Scientist: The target is bacterial 1,4-dihydroxy-2-naphthoyl-CoA hydrolase: MLSTTRRVEFRDTDAAGIMHFSAFFPMMESAEHELLRSWGMSVMPRERGPNDVTWPRVAATCDYLAAARFEDILAINVSVLKVGNSSVQYGFDFSRDETPIAKGTLTAVCCRLDTSGLTKVPIPDSVRQLMQG

The starting nanobody, numbered sequentially, is: QVQLVESGGGLVRTGGSLRLSCAASGSTSSNIPTKWYRQAPGLQREWIATILLNGRTVYASSVEGRFTGSRENEETVYLYLNNLEPEDTAVYYCEVTPARTGDSYWGQGTQVTVSS

Predicted structure:
Amino acid sequence: MLSTTRRVEFRDTDAAGIMHFSAFFPMMESAEHELLRSWGMSVMPRERGPNDVTWPRVAATCDYLAAARFEDILAINVSVLKVGNSSVQYGFDFSRDETPIAKGTLTAVCCRLDTSGLTKVPIPDSVRQLMQG
Amino acid sequence: QVQLVESGGGLVRTGGSLRLSCAASGSTSSNIPTKWYRQAPGLQREWIATILLNGRTVYASSVEGRFTGSRENEETVYLYLNNLEPEDTAVYYCEVTPARTGDSYWGQGTQVTVSS
Repeated sequence: MLSTTRRVEFRDTDAAGIMHFSAFFPMMESAEHELLRSWGMSVMPRERGPNDVTWPRVAATCDYLAAARFEDILAINVSVLKVGNSSVQYGFDFSRDETPIAKGTLTAVCCRLDTSGLTKVPIPDSVRQLMQG
Repeated sequence: QVQLVESGGGLVRTGGSLRLSCAASGSTSSNIPTKWYRQAPGLQREWIATILLNGRTVYASSVEGRFTGSRENEETVYLYLNNLEPEDTAVYYCEVTPARTGDSYWGQGTQVTVSS
């Protein structure tokens, strides 16, 4: 659905120069936001209308297949794996020069935020149509 | 800043067709989709179509099969309204939400009136 890249920076590595297992999660979230932007969506619009939704996380996974090192350029392929009534699961495939590095998922729930807090709502039709393509 | 101008509205009889256009100017080069909405008097604004930068278009069920979107370039999209019915009478708006700020920009709207 979307392809992007991230460089492994010094801040992403451990003392041995190997990408820390936790550094994949911020990269996955950034890549998901790029997918949403390609759909004309913001994760959190600055000026929210009464029908705007937000996407709290409920699960995240990452399986580590090979090491990534400082200065590596990771290709990240982002896709929609599942779409429920109010939930969505995104998939992330990390690679370096066609070598698989990691495979992750993020699951979010569609909510409306109002003065009483978060309420789970069905995914809006406009968004659902984009997710199913 | 993004400025949007809709055009192509007018009066048409039932069964007729119109082509709407949305022209964007300003800082629109950030690869953002254009969305089409309509608002009939006394009703809430209704999403009807989204035209992605690559030309892929998605539709609300209420207009699927009758309306067709296309993209000429990064600044200009069209919405072809076919087999129009009186219930399609509304002001038609285009909208973009640049990813950088998340702010929505709307055009002034173009009136479509479908007579019996």

Colleague: The structures and binding effects, however plausible, are computed rather than measured.

Scientist: What does A99I do in the binder's CDR3?

Colleague: Ala99 has no assignable partners, because the starting design has no reliable pose. The mutant is a poorer predicted binder. It also lacks a clear pose, so contacts cannot say why.

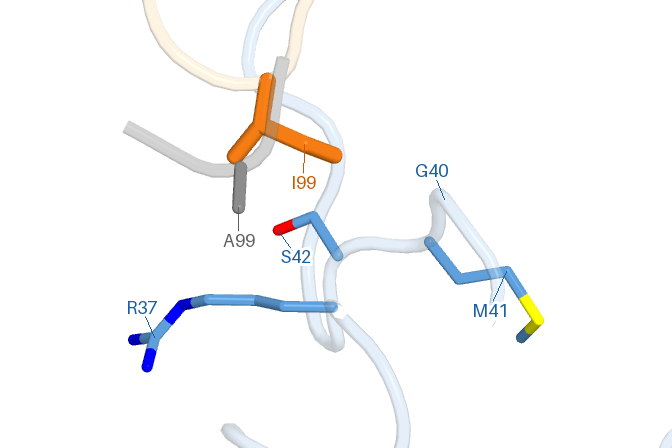
A99I near target Arg37, Gly40 and Met41, with the old side chain gray, the new one orange and target residues blue. Throughout, dashed lines are the polar contacts of just the one model drawn; some don't hold up in repeat predictions, and the text doesn't count them.

Scientist: And N54F/R56K, in CDR2?

Colleague: Neither original residue has defined contacts. Predicted binding is weaker, and the placement stays uncertain.

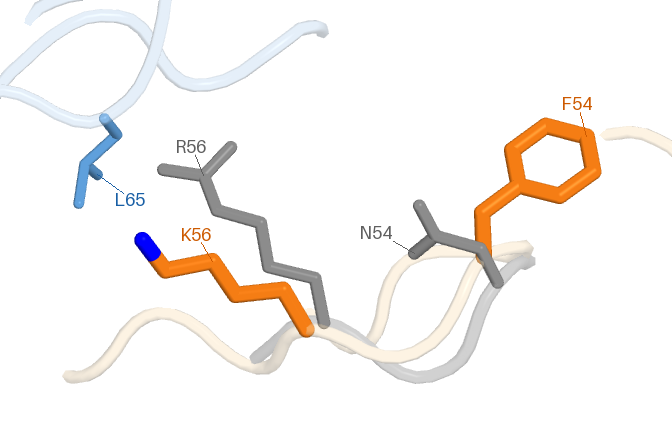
N54F/R56K near target Leu65, with the old binder laid onto the new pose.

Scientist: What about R56P/G102E, spanning CDR2 and CDR3?

Colleague: This is a poorer predicted binder than the start, again with no dependable interface to interpret.

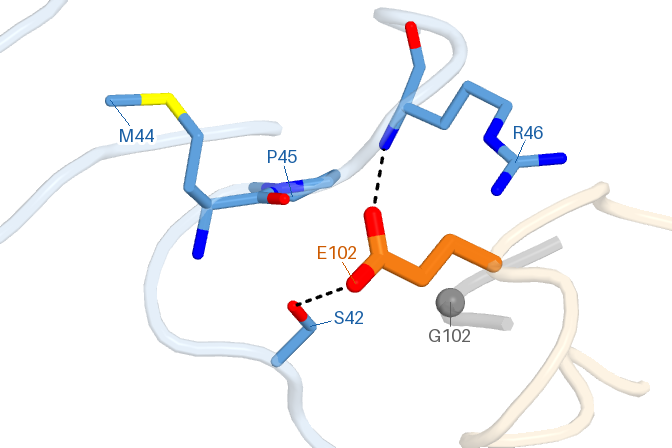
G102E near target Ser42, Met44, Pro45 and Arg46.

Scientist: How does R56F/V58P fare?

Colleague: Predicted binding weakens. Proline may strain the CDR2 backbone, but the pose is unresolved and neither mutation is isolated.

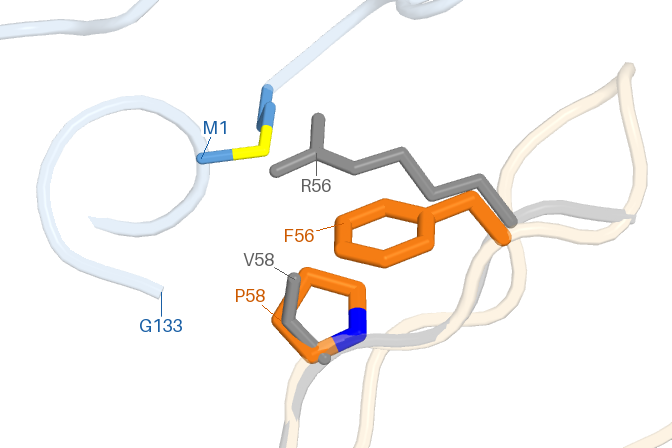
R56F/V58P near target Met1 and Gly133, with the old binder laid onto the new pose.

Scientist: Suppose L52F puts an aromatic ring in CDR2?

Colleague: That gives a poorer predicted binder, with no settled pose to explain it.

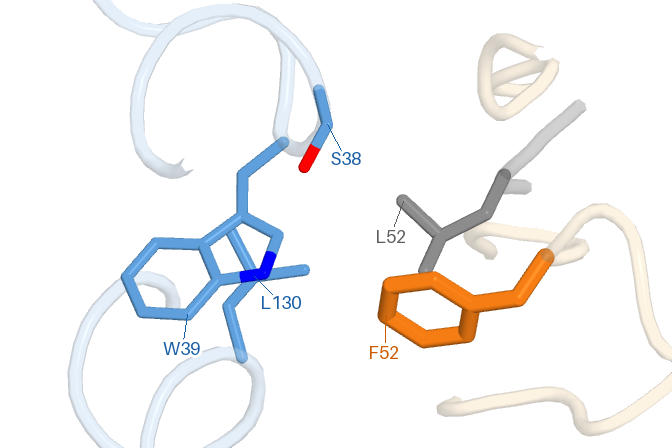
L52F near target Ser38, Trp39 and Leu130.

Scientist: And R56T, a shorter, uncharged side chain?

Colleague: Predicted binding is weaker and the docking remains unclear. The starting design is still the template.

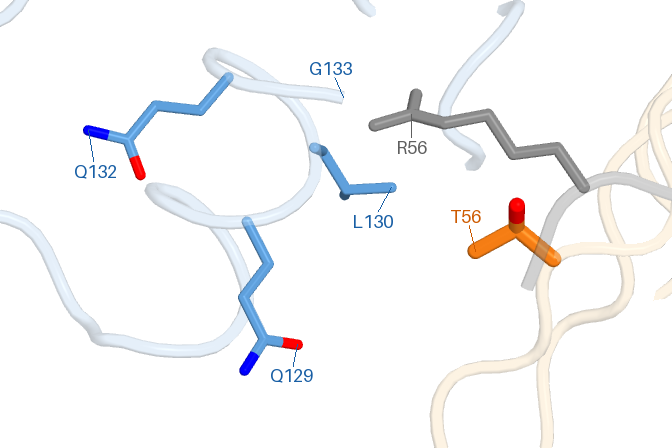
R56T near target Gln129, Leu130, Gln132 and Gly133.

Scientist: What happens with Y59T?

Colleague: Tyr59, in CDR2, has no established partner. The mutant is a better predicted binder and becomes the template. A pose emerges, with binder Leu52 against target Trp39 and Leu130. Thr59 only grazes target Gln129, so the benefit may come from removing the bulky ring.

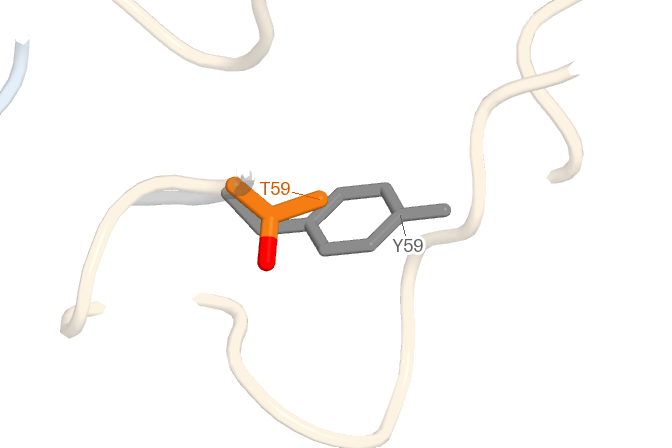
Y59T, with no target residue close enough to be drawn.

Scientist: On that template, what does L52S/R56K do?

Colleague: Leu52 has those hydrophobic contacts, while Arg56 hydrogen-bonds to target Leu130's backbone and rests on Gly133. Predicted binding is far weaker, and the pose becomes unreliable. Losing leucine's packing could matter in this setting, though the mutations are not separated.

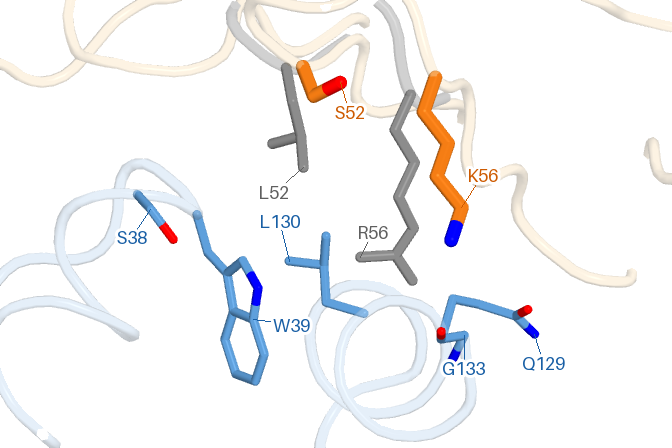
L52S/R56K laid onto the earlier pose, near target Trp39, Leu130 and Gly133.

Scientist: And N54F/V58A?

Colleague: Asn54 makes no lasting contact, whereas Val58 lies against target Gln129 and Leu130. This is a much poorer predicted binder, with no trustworthy pose. Trimming valine may remove support on that helix, but phenylalanine could also contribute.

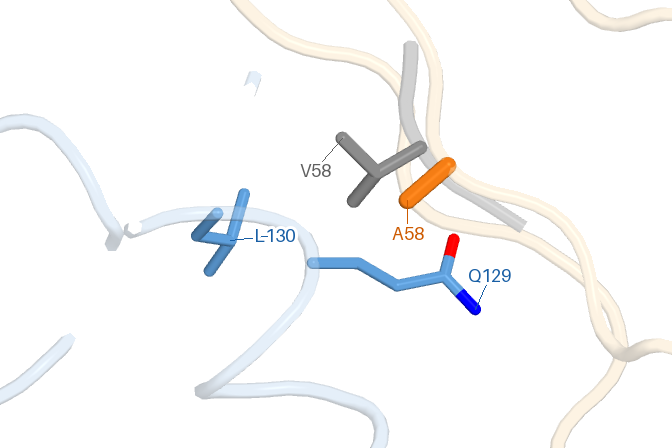
V58A beside target Gln129 and Leu130.

Scientist: What about L53A/R56K?

Colleague: Leu53, in CDR2, has no consistent partner, and Arg56 meets target Leu130 and Gly133. Predicted binding is stronger, so both mutations carry forward. Lys56 touches Gly133 and hydrogen-bonds to its backbone, while Ala53 stays unengaged. A positive charge may suit the end of the target chain, but arginine offers that too, so the gain is not clearly explained.

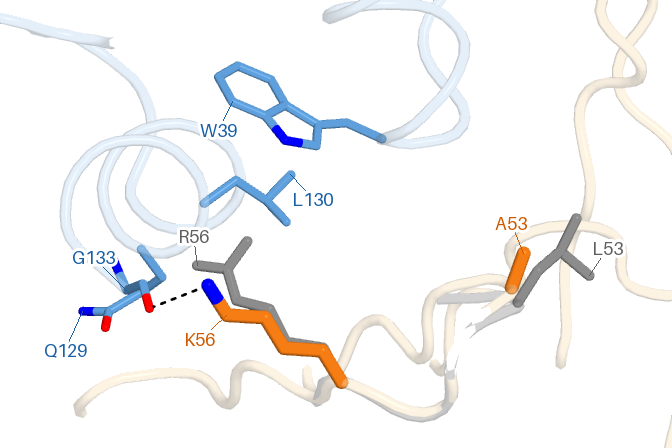
L53A/R56K near target Trp39, Gln129, Leu130 and Gly133.

Scientist: How does P33A/L52S compare?

Colleague: Pro33, in CDR1, sits against target Trp39 and Gly40, and Leu52 against Trp39 and Leu130. The mutant is a better predicted binder and becomes the template.

The pose shifts. Ala33 meets target Ser38, Ser52 keeps Trp39, and binder Ala53 forms a backbone-to-backbone hydrogen bond with Ser38. Binder Asn31 and Lys35 reach target Leu2 and Gly40 respectively, while binder Trp47 leaves Asp125, Ser126 and Gln129. Smaller side chains may let the backbones approach. Ser52 and Lys56 fare badly together with Pro33 and Leu53 present, so their value seems to depend on their neighbours.

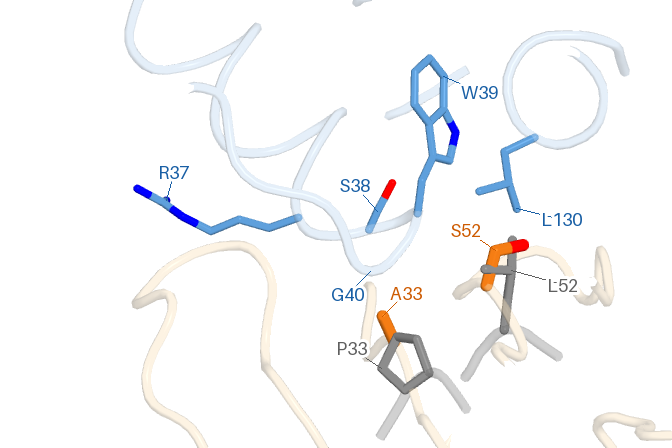
P33A/L52S near target Ser38, Trp39, Gly40 and Leu130.

Scientist: What does N31R/V58I/P98L do, with one mutation in each CDR?

Colleague: Asn31 contacts target Leu2, Val58 contacts Ser126 and Leu130, and Pro98 has no regular partner. Predicted binding strengthens, and all three join the template.

Ile58 spans target Ser126, Gln129 and Leu130, while Arg31 and Leu98 merely brush Ser38 and Arg37 respectively. Binder Thr50 gains Leu130, and Asn54 hydrogen-bonds to Gly133's backbone. Binder Ala33 loosens from Ser38, Ala99 leaves target Glu34, and Arg100 loses its salt bridge to that glutamate. Fuller packing around Leu130 plausibly outweighs these losses, though no single mutation can take the credit.

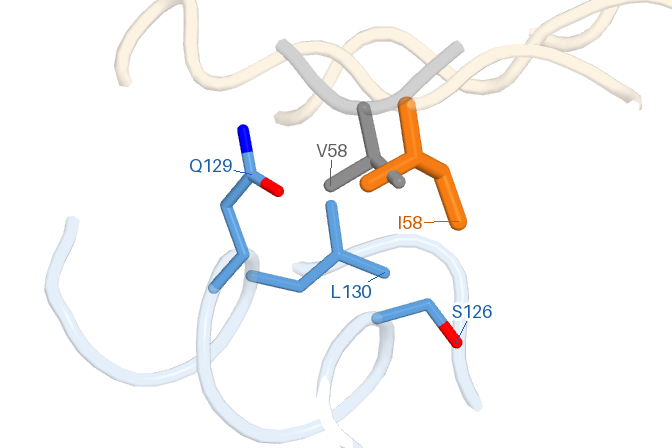
V58I beside target Ser126, Gln129 and Leu130.

Scientist: And A33W/A53D/A99D?

Colleague: Ala33 lightly touches the target from Arg37 to Gly40. Ala53 and Ala99 lie against Ser38, their backbones hydrogen-bonding to Ser38 and Arg37 respectively. The mutant is a far poorer predicted binder and has no convincing pose. Tryptophan may crowd this close approach, and burying aspartates is costly, but any of the three could be responsible.

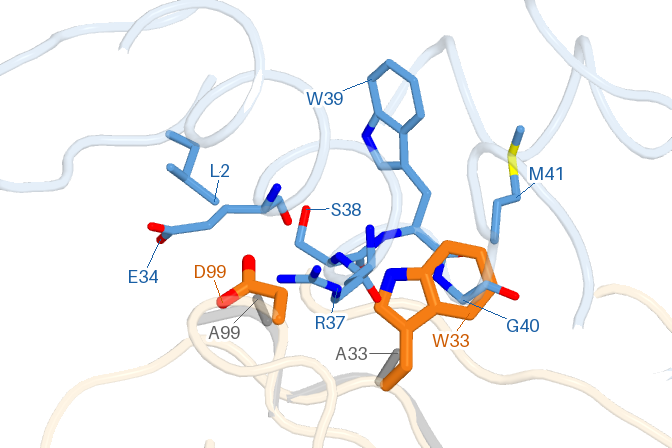
A33W/A99D laid onto the earlier pose, near target Glu34, Arg37, Ser38 and Trp39.

Scientist: What comes of N54F/I58A?

Colleague: Asn54 bonds to target Gly133, and Ile58 covers Ser126, Gln129 and Leu130. Predicted binding is about unchanged, so the template stays. Phe54 settles against target Met1, Leu2 and Trp39, while Ala58 loses Gln129. Binder Ala33 regains Ser38, and Lys56 stops packing against Gly133. The new hydrophobic contacts may offset the smaller side chain at 58, a trade not seen with these residues on the earlier template.

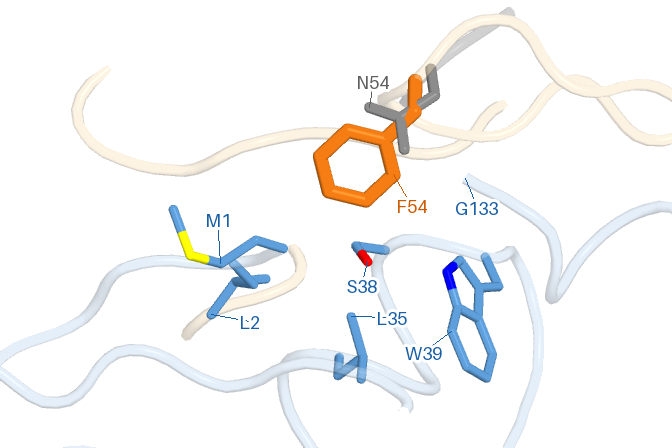
N54F near target Met1, Leu2, Trp39 and Gly133.

Scientist: How about S52K/L98V?

Colleague: Ser52 rests on target Trp39, and Leu98 skims Arg37. Predicted binding is much weaker. Val98 still skims Arg37, and Lys52 actually adds packing on Leu130 and hydrogen bonds to the Leu130 and Gly133 backbones. However, binder Thr50 and Lys56 lose Leu130, and Asn54 loses its packing against Gly133. The long lysine may be displacing its neighbours.

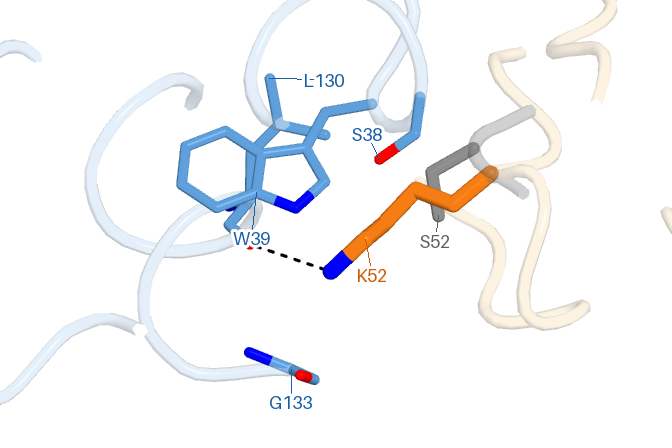
S52K near target Ser38, Trp39, Leu130 and Gly133.

Scientist: What does R31G/R100L do?

Colleague: Arg31 hardly reaches target Ser38, while Arg100 hydrogen-bonds to Thr5 and leans on Glu34. This is a much poorer predicted binder. Gly31 has no stable contact, and Leu100 makes only a backbone hydrogen bond to target Arg37. Binder Thr50 and Asn54 also lose Leu130 and Gly133. Leucine probably suits this polar, acidic spot less than arginine, although glycine could also loosen CDR1.

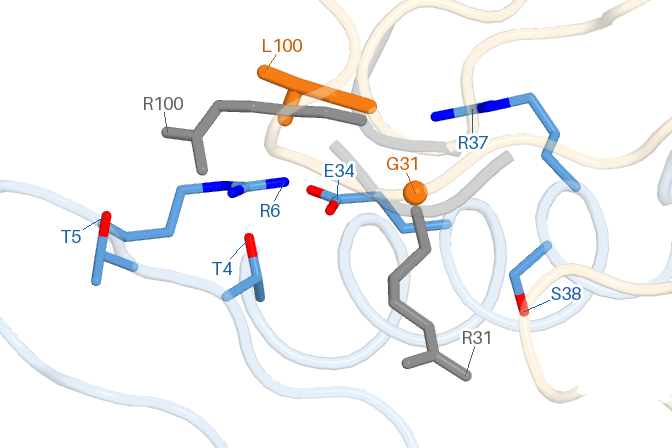
R31G/R100L near target Thr5, Glu34, Arg37 and Ser38.

Scientist: And S52M/T57Y?

Colleague: Ser52 touches target Trp39, and Thr57's backbone hydrogen-bonds to Gln129. Predicted binding is far weaker. Met52 reaches both Trp39 and Leu130, and binder Ala99 gains Glu34, but Tyr57 disengages, and Thr50 and Asn54 again lose their partners. Extra bulk at either position may push CDR2 out of register.

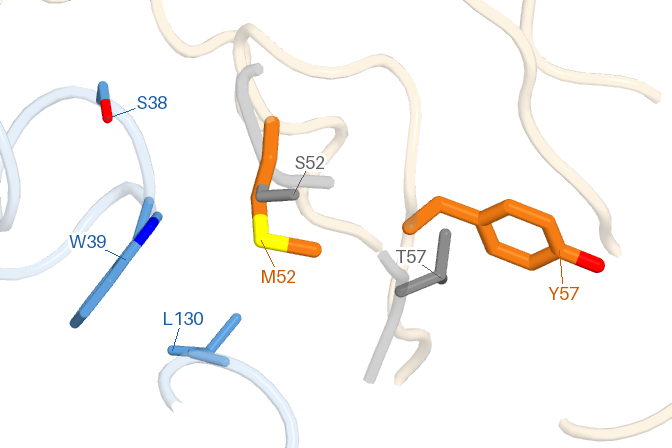
S52M/T57Y near target Ser38, Trp39 and Leu130.

Scientist: Which design is best overall?

Colleague: The template carrying N31R/P33A/L52S/L53A/R56K/V58I/Y59T/P98L is a far better predicted binder than the start, with a confidently modelled interface. Its sequence is: QVQLVESGGGLVRTGGSLRLSCAASGSTSSRIATKWYRQAPGLQREWIATISANGKTITASSVEGRFTGSRENEETVYLYLNNLEPEDTAVYYCEVTLARTGDSYWGQGTQVTVSS

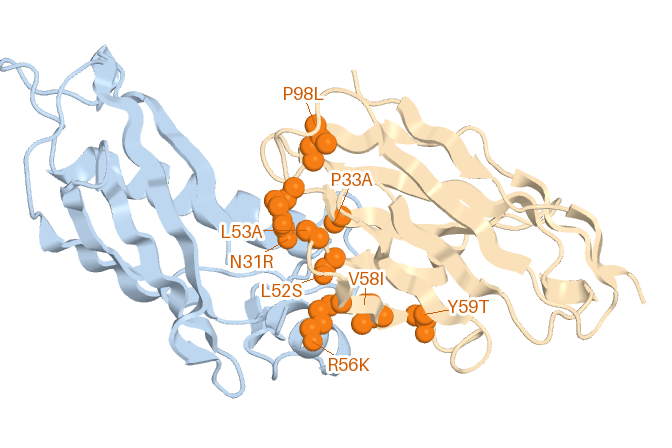
The final complex, target pale blue and binder pale orange, with side chains that differ from the start as orange spheres.

Scientist: So what does this target want from a binder?

Colleague: The predictions favor a close fit against two target helices, one bearing Glu34 to Trp39 and the other Ser126 to Gln132, with CDR2 supplying most of the interface.

On the first, they favor small binder residues: Ser52 against Trp39, and Ala53 and Ala99 making backbone hydrogen bonds to Ser38 and Arg37, with Ala33 nearby. Long, basic side chains serve the edges, where binder Lys35 bonds to Gly40's backbone and Arg100 reaches Thr5 and Glu34.

On the second, they favor the binder's branched Thr50 and Ile58 against Leu130, Thr57's backbone bonded to Gln129, and polar Asn54 and Lys56 at Gly133. Threonine is preferred over tyrosine at binder position 59, the only gain traced to a single mutation.

In this pose, they disfavor mutants that lengthen residue 52, load the three alanines with bulk and negative charge, or remove Arg31 and Arg100 together, though each warning comes from combined mutations. Extra contacts at one position appear to be worth little when its neighbours lose theirs.